Changing a minibinder against a single-stranded DNA-binding protein

The starting design is a helical minibinder of 64 residues with no reliably predicted position on its target, the single-stranded DNA-binding protein from Burkholderiales. All structures and effects on binding described here are computed, not measured.

Target sequence: MLEALATGKLHGTAKTQTGKNGKSFTTCKVRTPMTNGESVFVNVITFDESVGAGLLALGDGDGVALAGTLSVSTWTNRDGVAKPSIDLVASALLTVHHIRKRRQAMEPARDNEHQRLVAEYPDFGGQ

Starting design: DDDDDDDDEDKHFVANIMKRIYEYMVENGDMSPDEAREKISKAAAILAETGDVEEAQDKLGEIL

Each candidate makes changes to the best design so far and is compared with it. Changed residues always belong to the binder.

1. Q: With glycine in place of Asp4 and histidine in place of Tyr24, is binding predicted to be less or more avid? A: About equally avid. Both changes lie in the first helix, and neither design settles convincingly on the target. The starting design stays.

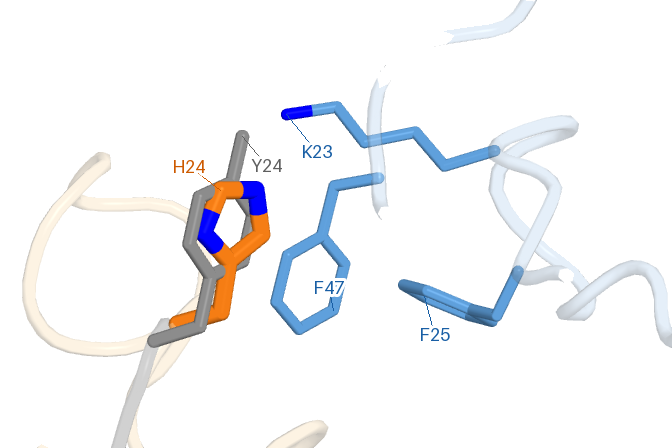
Histidine in place of Tyr24 near target Lys23, Phe25 and Phe47, with the old side chain gray, the new one orange and target residues blue. The close-ups each come from a single predicted structure, whose polar contacts are dashed; the description keeps to bonds found in a majority of the models.

2. Q: Is predicted binding diminished with valine in place of His12 and leucine in place of Tyr24? A: Yes, diminished, so neither is kept. Two rings on the first helix become aliphatic side chains, but there are no trustworthy contacts to explain the loss.

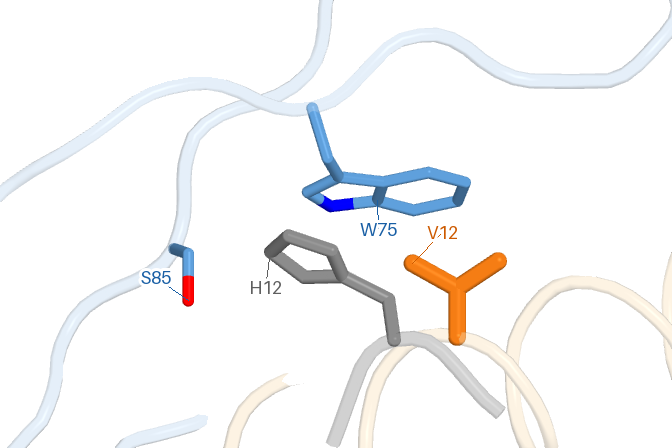
Valine in place of His12, with target Trp75 and Ser85.

3. Q: Do tyrosine in place of Arg20 and lysine in place of Tyr24 make the binder stick better? A: No, predicted binding is worse. A positive charge and an aromatic ring effectively trade places along the first helix, and placement remains uncertain. Both changes are dropped.

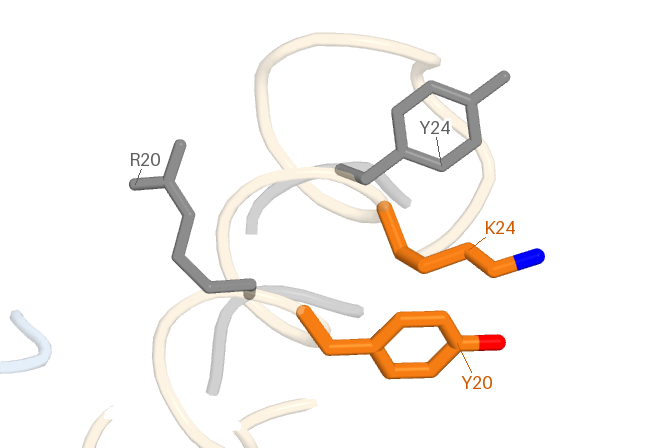
Tyrosine in place of Arg20 and lysine in place of Tyr24, with the old binder laid onto the new pose.

4. Q: Is a candidate with glycine in place of Asp8, phenylalanine in place of Tyr24 and glutamine in place of Glu62 expected to bind less or more avidly? A: Less avidly, and it is set aside. Two negative charges and a hydroxyl disappear together, with no dependable interface to show which matters.

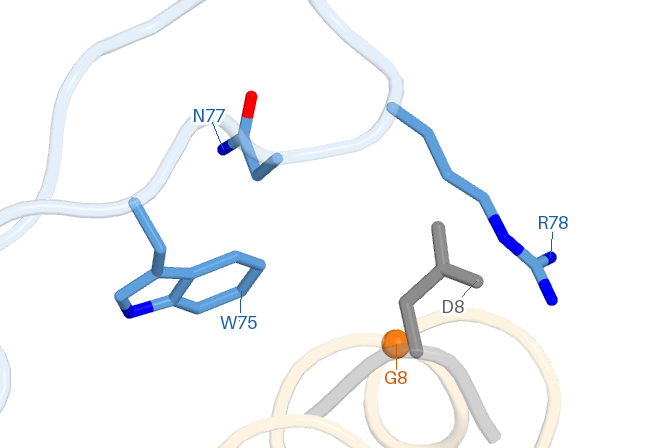
Glycine in place of Asp8, with target Trp75, Asn77 and Arg78.

5. Q: Do threonine in place of Asp3 and lysine in place of Glu62 diminish computed binding? A: No, it is essentially undiminished. The first and third helices become less acidic, yet the binder still finds no definite site. Neither change carries forward.

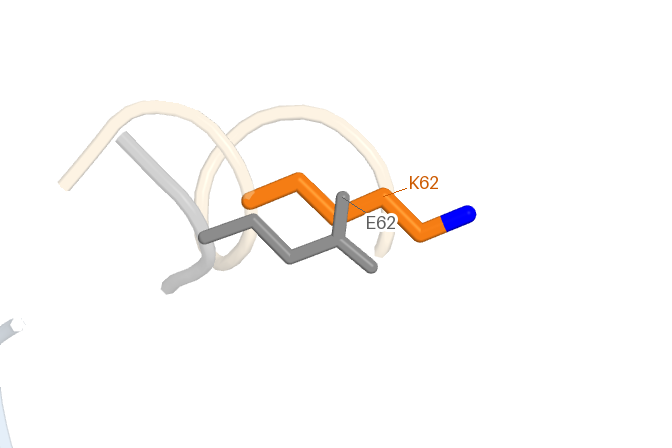
Lysine in place of Glu62, with no target residue near enough to draw.

6. Q: Does the binder hold on better with phenylalanine in place of Asp1 and glutamine in place of Lys11? A: No, modelled binding worsens, and both are discarded. The amino terminus gains a ring and the first helix loses a positive charge, but the pose is too uncertain to supply a reason.

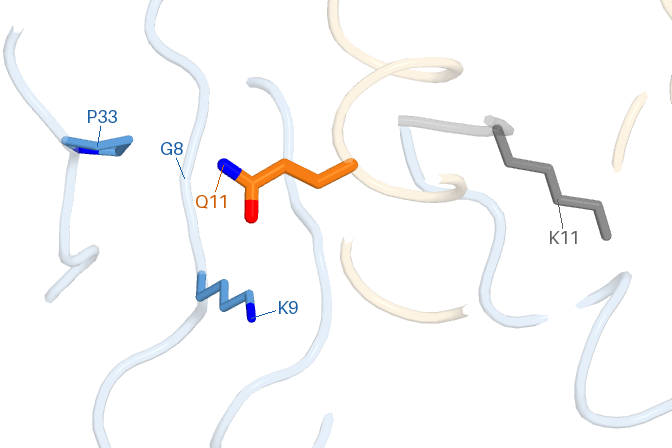
Glutamine in place of Lys11, with target Gly8, Lys9 and Pro33 and the old binder overlaid on the new pose.

7. Q: With glutamate in place of Asp30 and leucine in place of Glu62, is predicted binding weaker or stronger? A: Much the same. Lengthening an acidic loop residue and adding a hydrophobic group to the third helix leave the placement unresolved. The starting design stays.

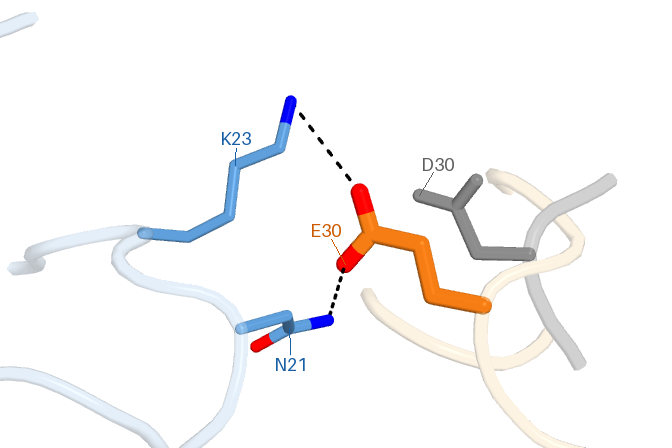
Glutamate in place of Asp30, with target Asn21 and Lys23.

8. Q: Is predicted binding diminished with histidine in place of Tyr24, glutamate in place of Gly29 and tyrosine in place of Leu64? A: No, it is greatly enhanced, and all three carry forward. The binder now has a defined position. His24 rests on target Phe47, and Glu29, in a loop, forms a salt bridge with target Lys23. The terminal Tyr64 lies against target Lys23, Ser24, Phe25 and Phe47, and its backbone hydrogen-bonds to that lysine. Rings and an acid plausibly suit this aromatic patch with its positive edge. No single change can be credited, though His24 brings no gain when paired with Gly4 in candidate 1.

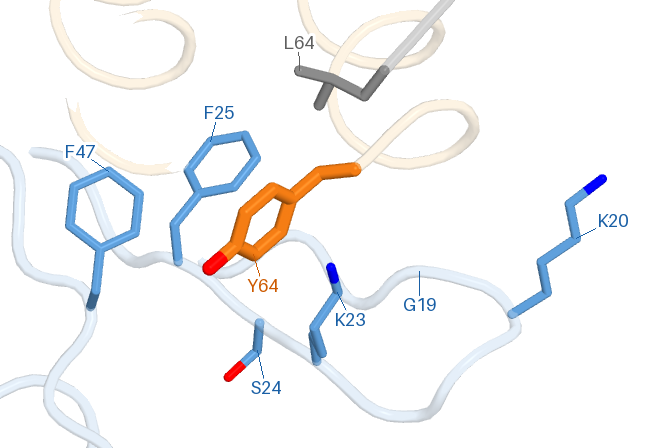
Tyrosine in place of Leu64, with target residues including Lys23, Ser24, Phe25 and Phe47.

9. Q: Do glutamate in place of Asp7 and glutamate in place of Asp58 make the binder stick better? A: No, computed binding stays roughly where it is, and neither is kept. Asp7 forms a salt bridge with target Arg78, and Asp58 with target Lys15. Glu7 has no lasting partner, while Glu58 only grazes target Gln17, suggesting that those bridges contribute little.

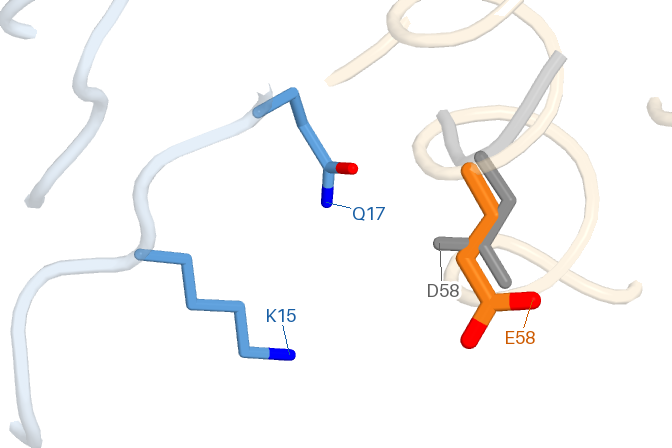
Glutamate in place of Asp58, with target Lys15 and Gln17.

10. Q: With valine in place of Ile21 and methionine in place of Gln57, is binding expected to be less or more avid? A: More avid, and both are kept. The smaller Val21 still meets target Phe25 and Phe47 but leaves target Ile45, which binder Ile17 now contacts. On the third helix, Met57 trades glutamine's hydrogen bond to target Thr27 for packing against target Phe25. Binder Leu60 also reaches that ring, and binder Asp8 meets target Asn77. Fuller hydrophobic cover of the ring may explain the joint gain.

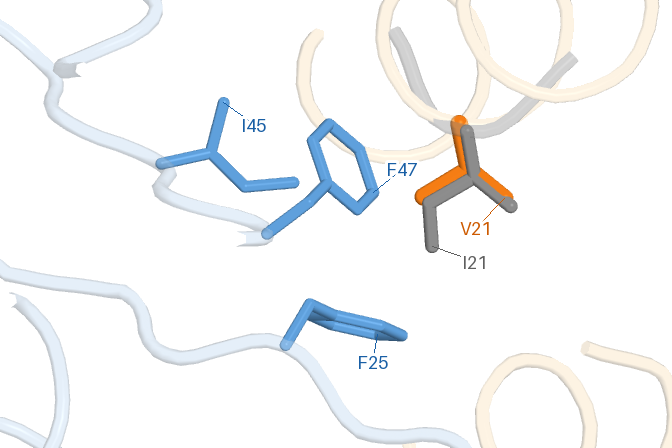
Valine in place of Ile21, with target Phe25, Ile45 and Phe47.

11. Q: Is modelled binding diminished by serine in place of Asp1 and asparagine in place of Ile17? A: No, it is enhanced, making this the best design so far. Position 1 has no persistent target contact either way. In the first helix, Ile17 sits against target Thr27 and Ile45, whereas Asn17 merely brushes these and target Val44. The contacts do not explain the gain.

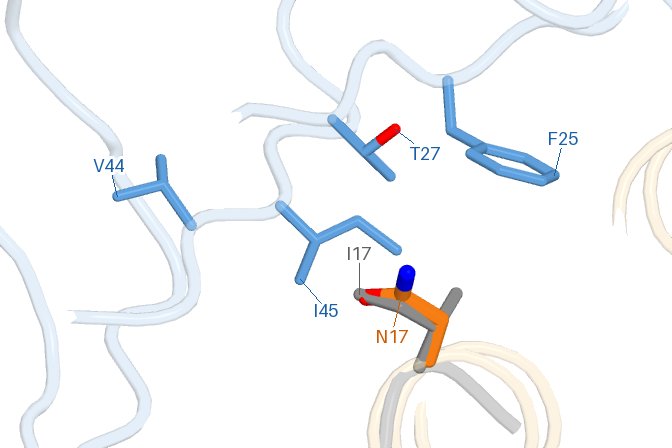
Asparagine in place of Ile17, with target Phe25, Thr27, Val44 and Ile45.

12. Q: Does the binder stick better with tyrosine in place of His12 and methionine in place of Arg20? A: No, predicted binding is worse, so both are dropped. Tyr12 keeps histidine's packing against target Trp75 and Ser85, but its hydrogen bond goes to target Ser73 instead of Ser85. Met20 retains contact with target Ile45 and Val89 and touches target Asp87 without arginine's salt bridge. Leaving that carboxylate beside a nonpolar group may be costly, although Tyr12 could also be responsible.

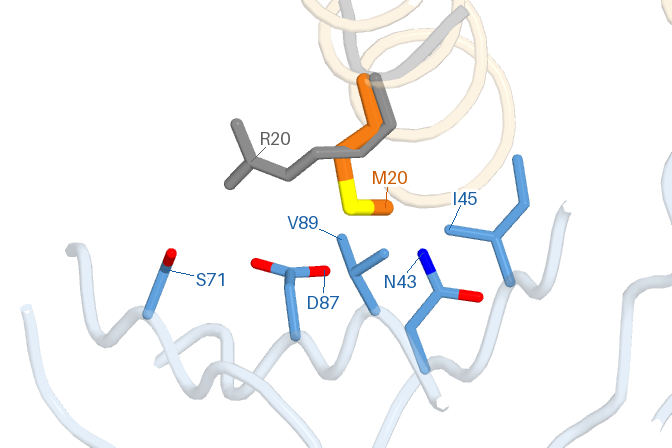
Methionine in place of Arg20, with target Asn43, Ile45, Ser71, Asp87 and Val89.

13. Q: With leucine in place of Asp4 and arginine in place of Val21, is computed binding less or more avid? A: Far less avid, and neither is kept. Leu4 reaches target Lys29 and Phe41, where Asp4 has no stable contact. Arg21 occupies valine's spot against target Phe25 and Phe47, and binder Tyr64 loses its backbone hydrogen bond to target Lys23. Crowding a long, charged side chain into a hydrophobic patch is a plausible cause, but it is not tested alone.

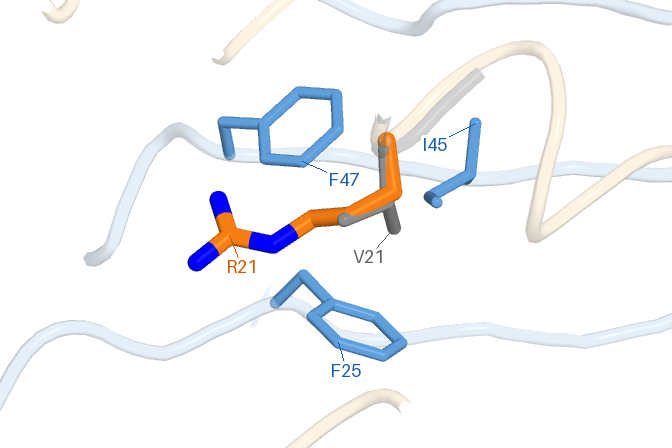
Arginine in place of Val21, with target Phe25, Ile45 and Phe47.

14. Q: Do glycine in place of Asp4 and lysine in place of Gly51 diminish predicted binding? A: Yes, sharply, and both are discarded. Neither original residue holds the target; Gly4 only skims target Arg78, and Lys51, in a loop, finds no regular partner. Elsewhere, binder Asp58 gains a hydrogen bond to target Gln17, but binder Asp10 loses its salt bridge to target Lys29, and binder Tyr64 its backbone bond to target Lys23. The effect may be indirect, perhaps because the loop needs glycine's flexibility.

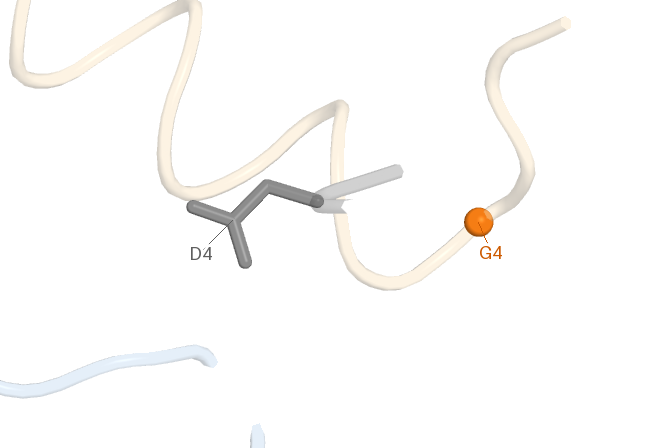
Glycine in place of Asp4, with the old binder superimposed on the new pose.

15. Q: Do arginine in place of Glu9 and histidine in place of Arg20 make the binder stick better? A: Yes, predicted binding improves greatly, and both carry forward. Arg9 keeps glutamate's contact with target Trp75 and adds target Phe41, though it gives up a salt bridge to target Lys83 and approaches the like-charged target Lys29. His20 still covers target Ile45 and Val89, and meets target Asp87 through packing and a hydrogen bond instead of a salt bridge. Binder His12 and Asn16 shift their hydrogen bonds from target Ser85 to Ser73, and binder Asp5 gains one to target Asn77. Together the changes may seat the first helix better across the target's strands.

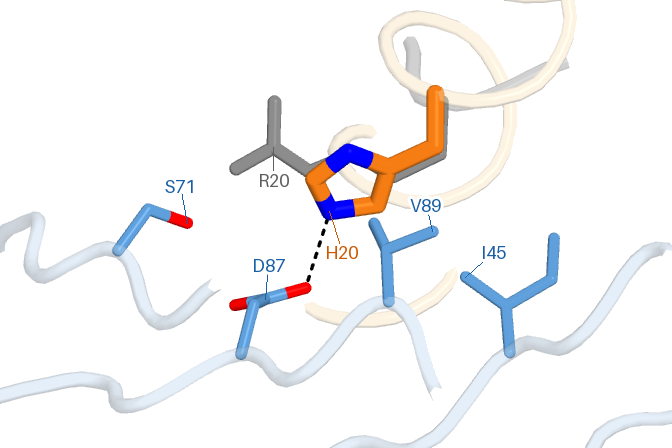
Histidine in place of Arg20, with target Ile45, Ser71, Asp87 and Val89.

16. Q: With glutamine in place of Asp8, leucine in place of Arg9 and glutamine in place of Asp58, is binding expected to be less or more avid? A: About equally avid, so none is kept. Gln8 stays against target Trp75 but loses aspartate's salt bridge and hydrogen bond to target Arg78. Leu9 preserves packing against target Phe41 and Trp75 without a like charge near target Lys29. Position 58 grazes target Gln17 either way. Binder His12 regains its bond to target Ser85, while binder Asp5 loses its bond to target Asn77. Gains and losses may cancel.

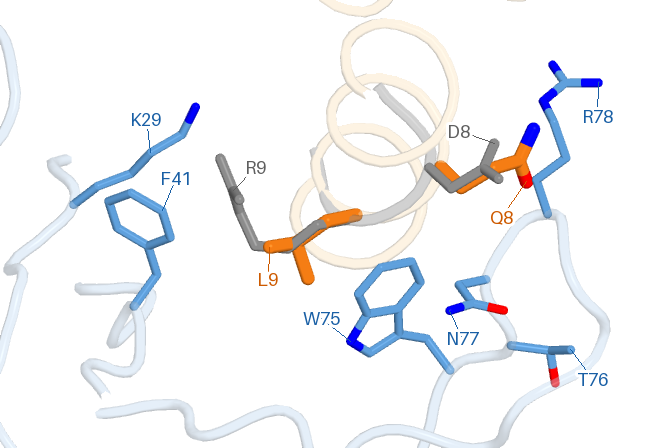
Glutamine in place of Asp8 and leucine in place of Arg9, with target residues including Lys29, Phe41, Trp75 and Arg78.

The best design overall is candidate 15, which has a confidently modelled interface and is predicted to bind far better than the starting design.

Final design: SDDDDDDDRDKHFVANNMKHVYEHMVENEDMSPDEAREKISKAAAILAETGDVEEAMDKLGEIY

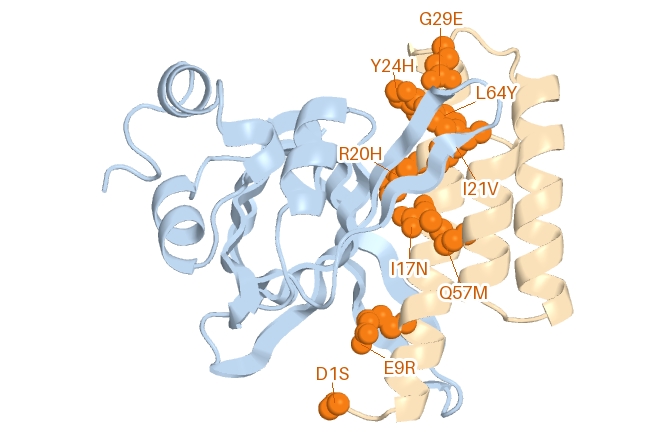
The whole final complex, with the target pale blue, the binder pale orange and side chains that differ from the start as orange spheres.

The predictions favor a helix laid across the target's strands, with hydrophobic and aromatic cover for target Phe25 and Phe47. Binder Val21, Met57 and Leu60 supply nonpolar side chains there, His24 and Tyr64 supply rings, and the acidic Glu29 pairs with target Lys23.

In the middle they favor polar groups that can also pack: binder His20 and Asn16 bond to target Asp87, binder His12 to target Ser73, and binder Asn17, in the final complex, to target Asn43. Binder Phe13 and Arg9 lie against target Phe41, and position 9 may need bulk more than charge. Binder aspartates 4, 5, 8 and 10 meet the basic target residues Arg78, Lys83 and Lys29.

The predictions disfavor candidates with a large charged residue at binder position 21, a nonpolar residue at 20, or lysine in place of the loop's Gly51. Because every candidate combines changes, these preferences for individual positions remain inferences.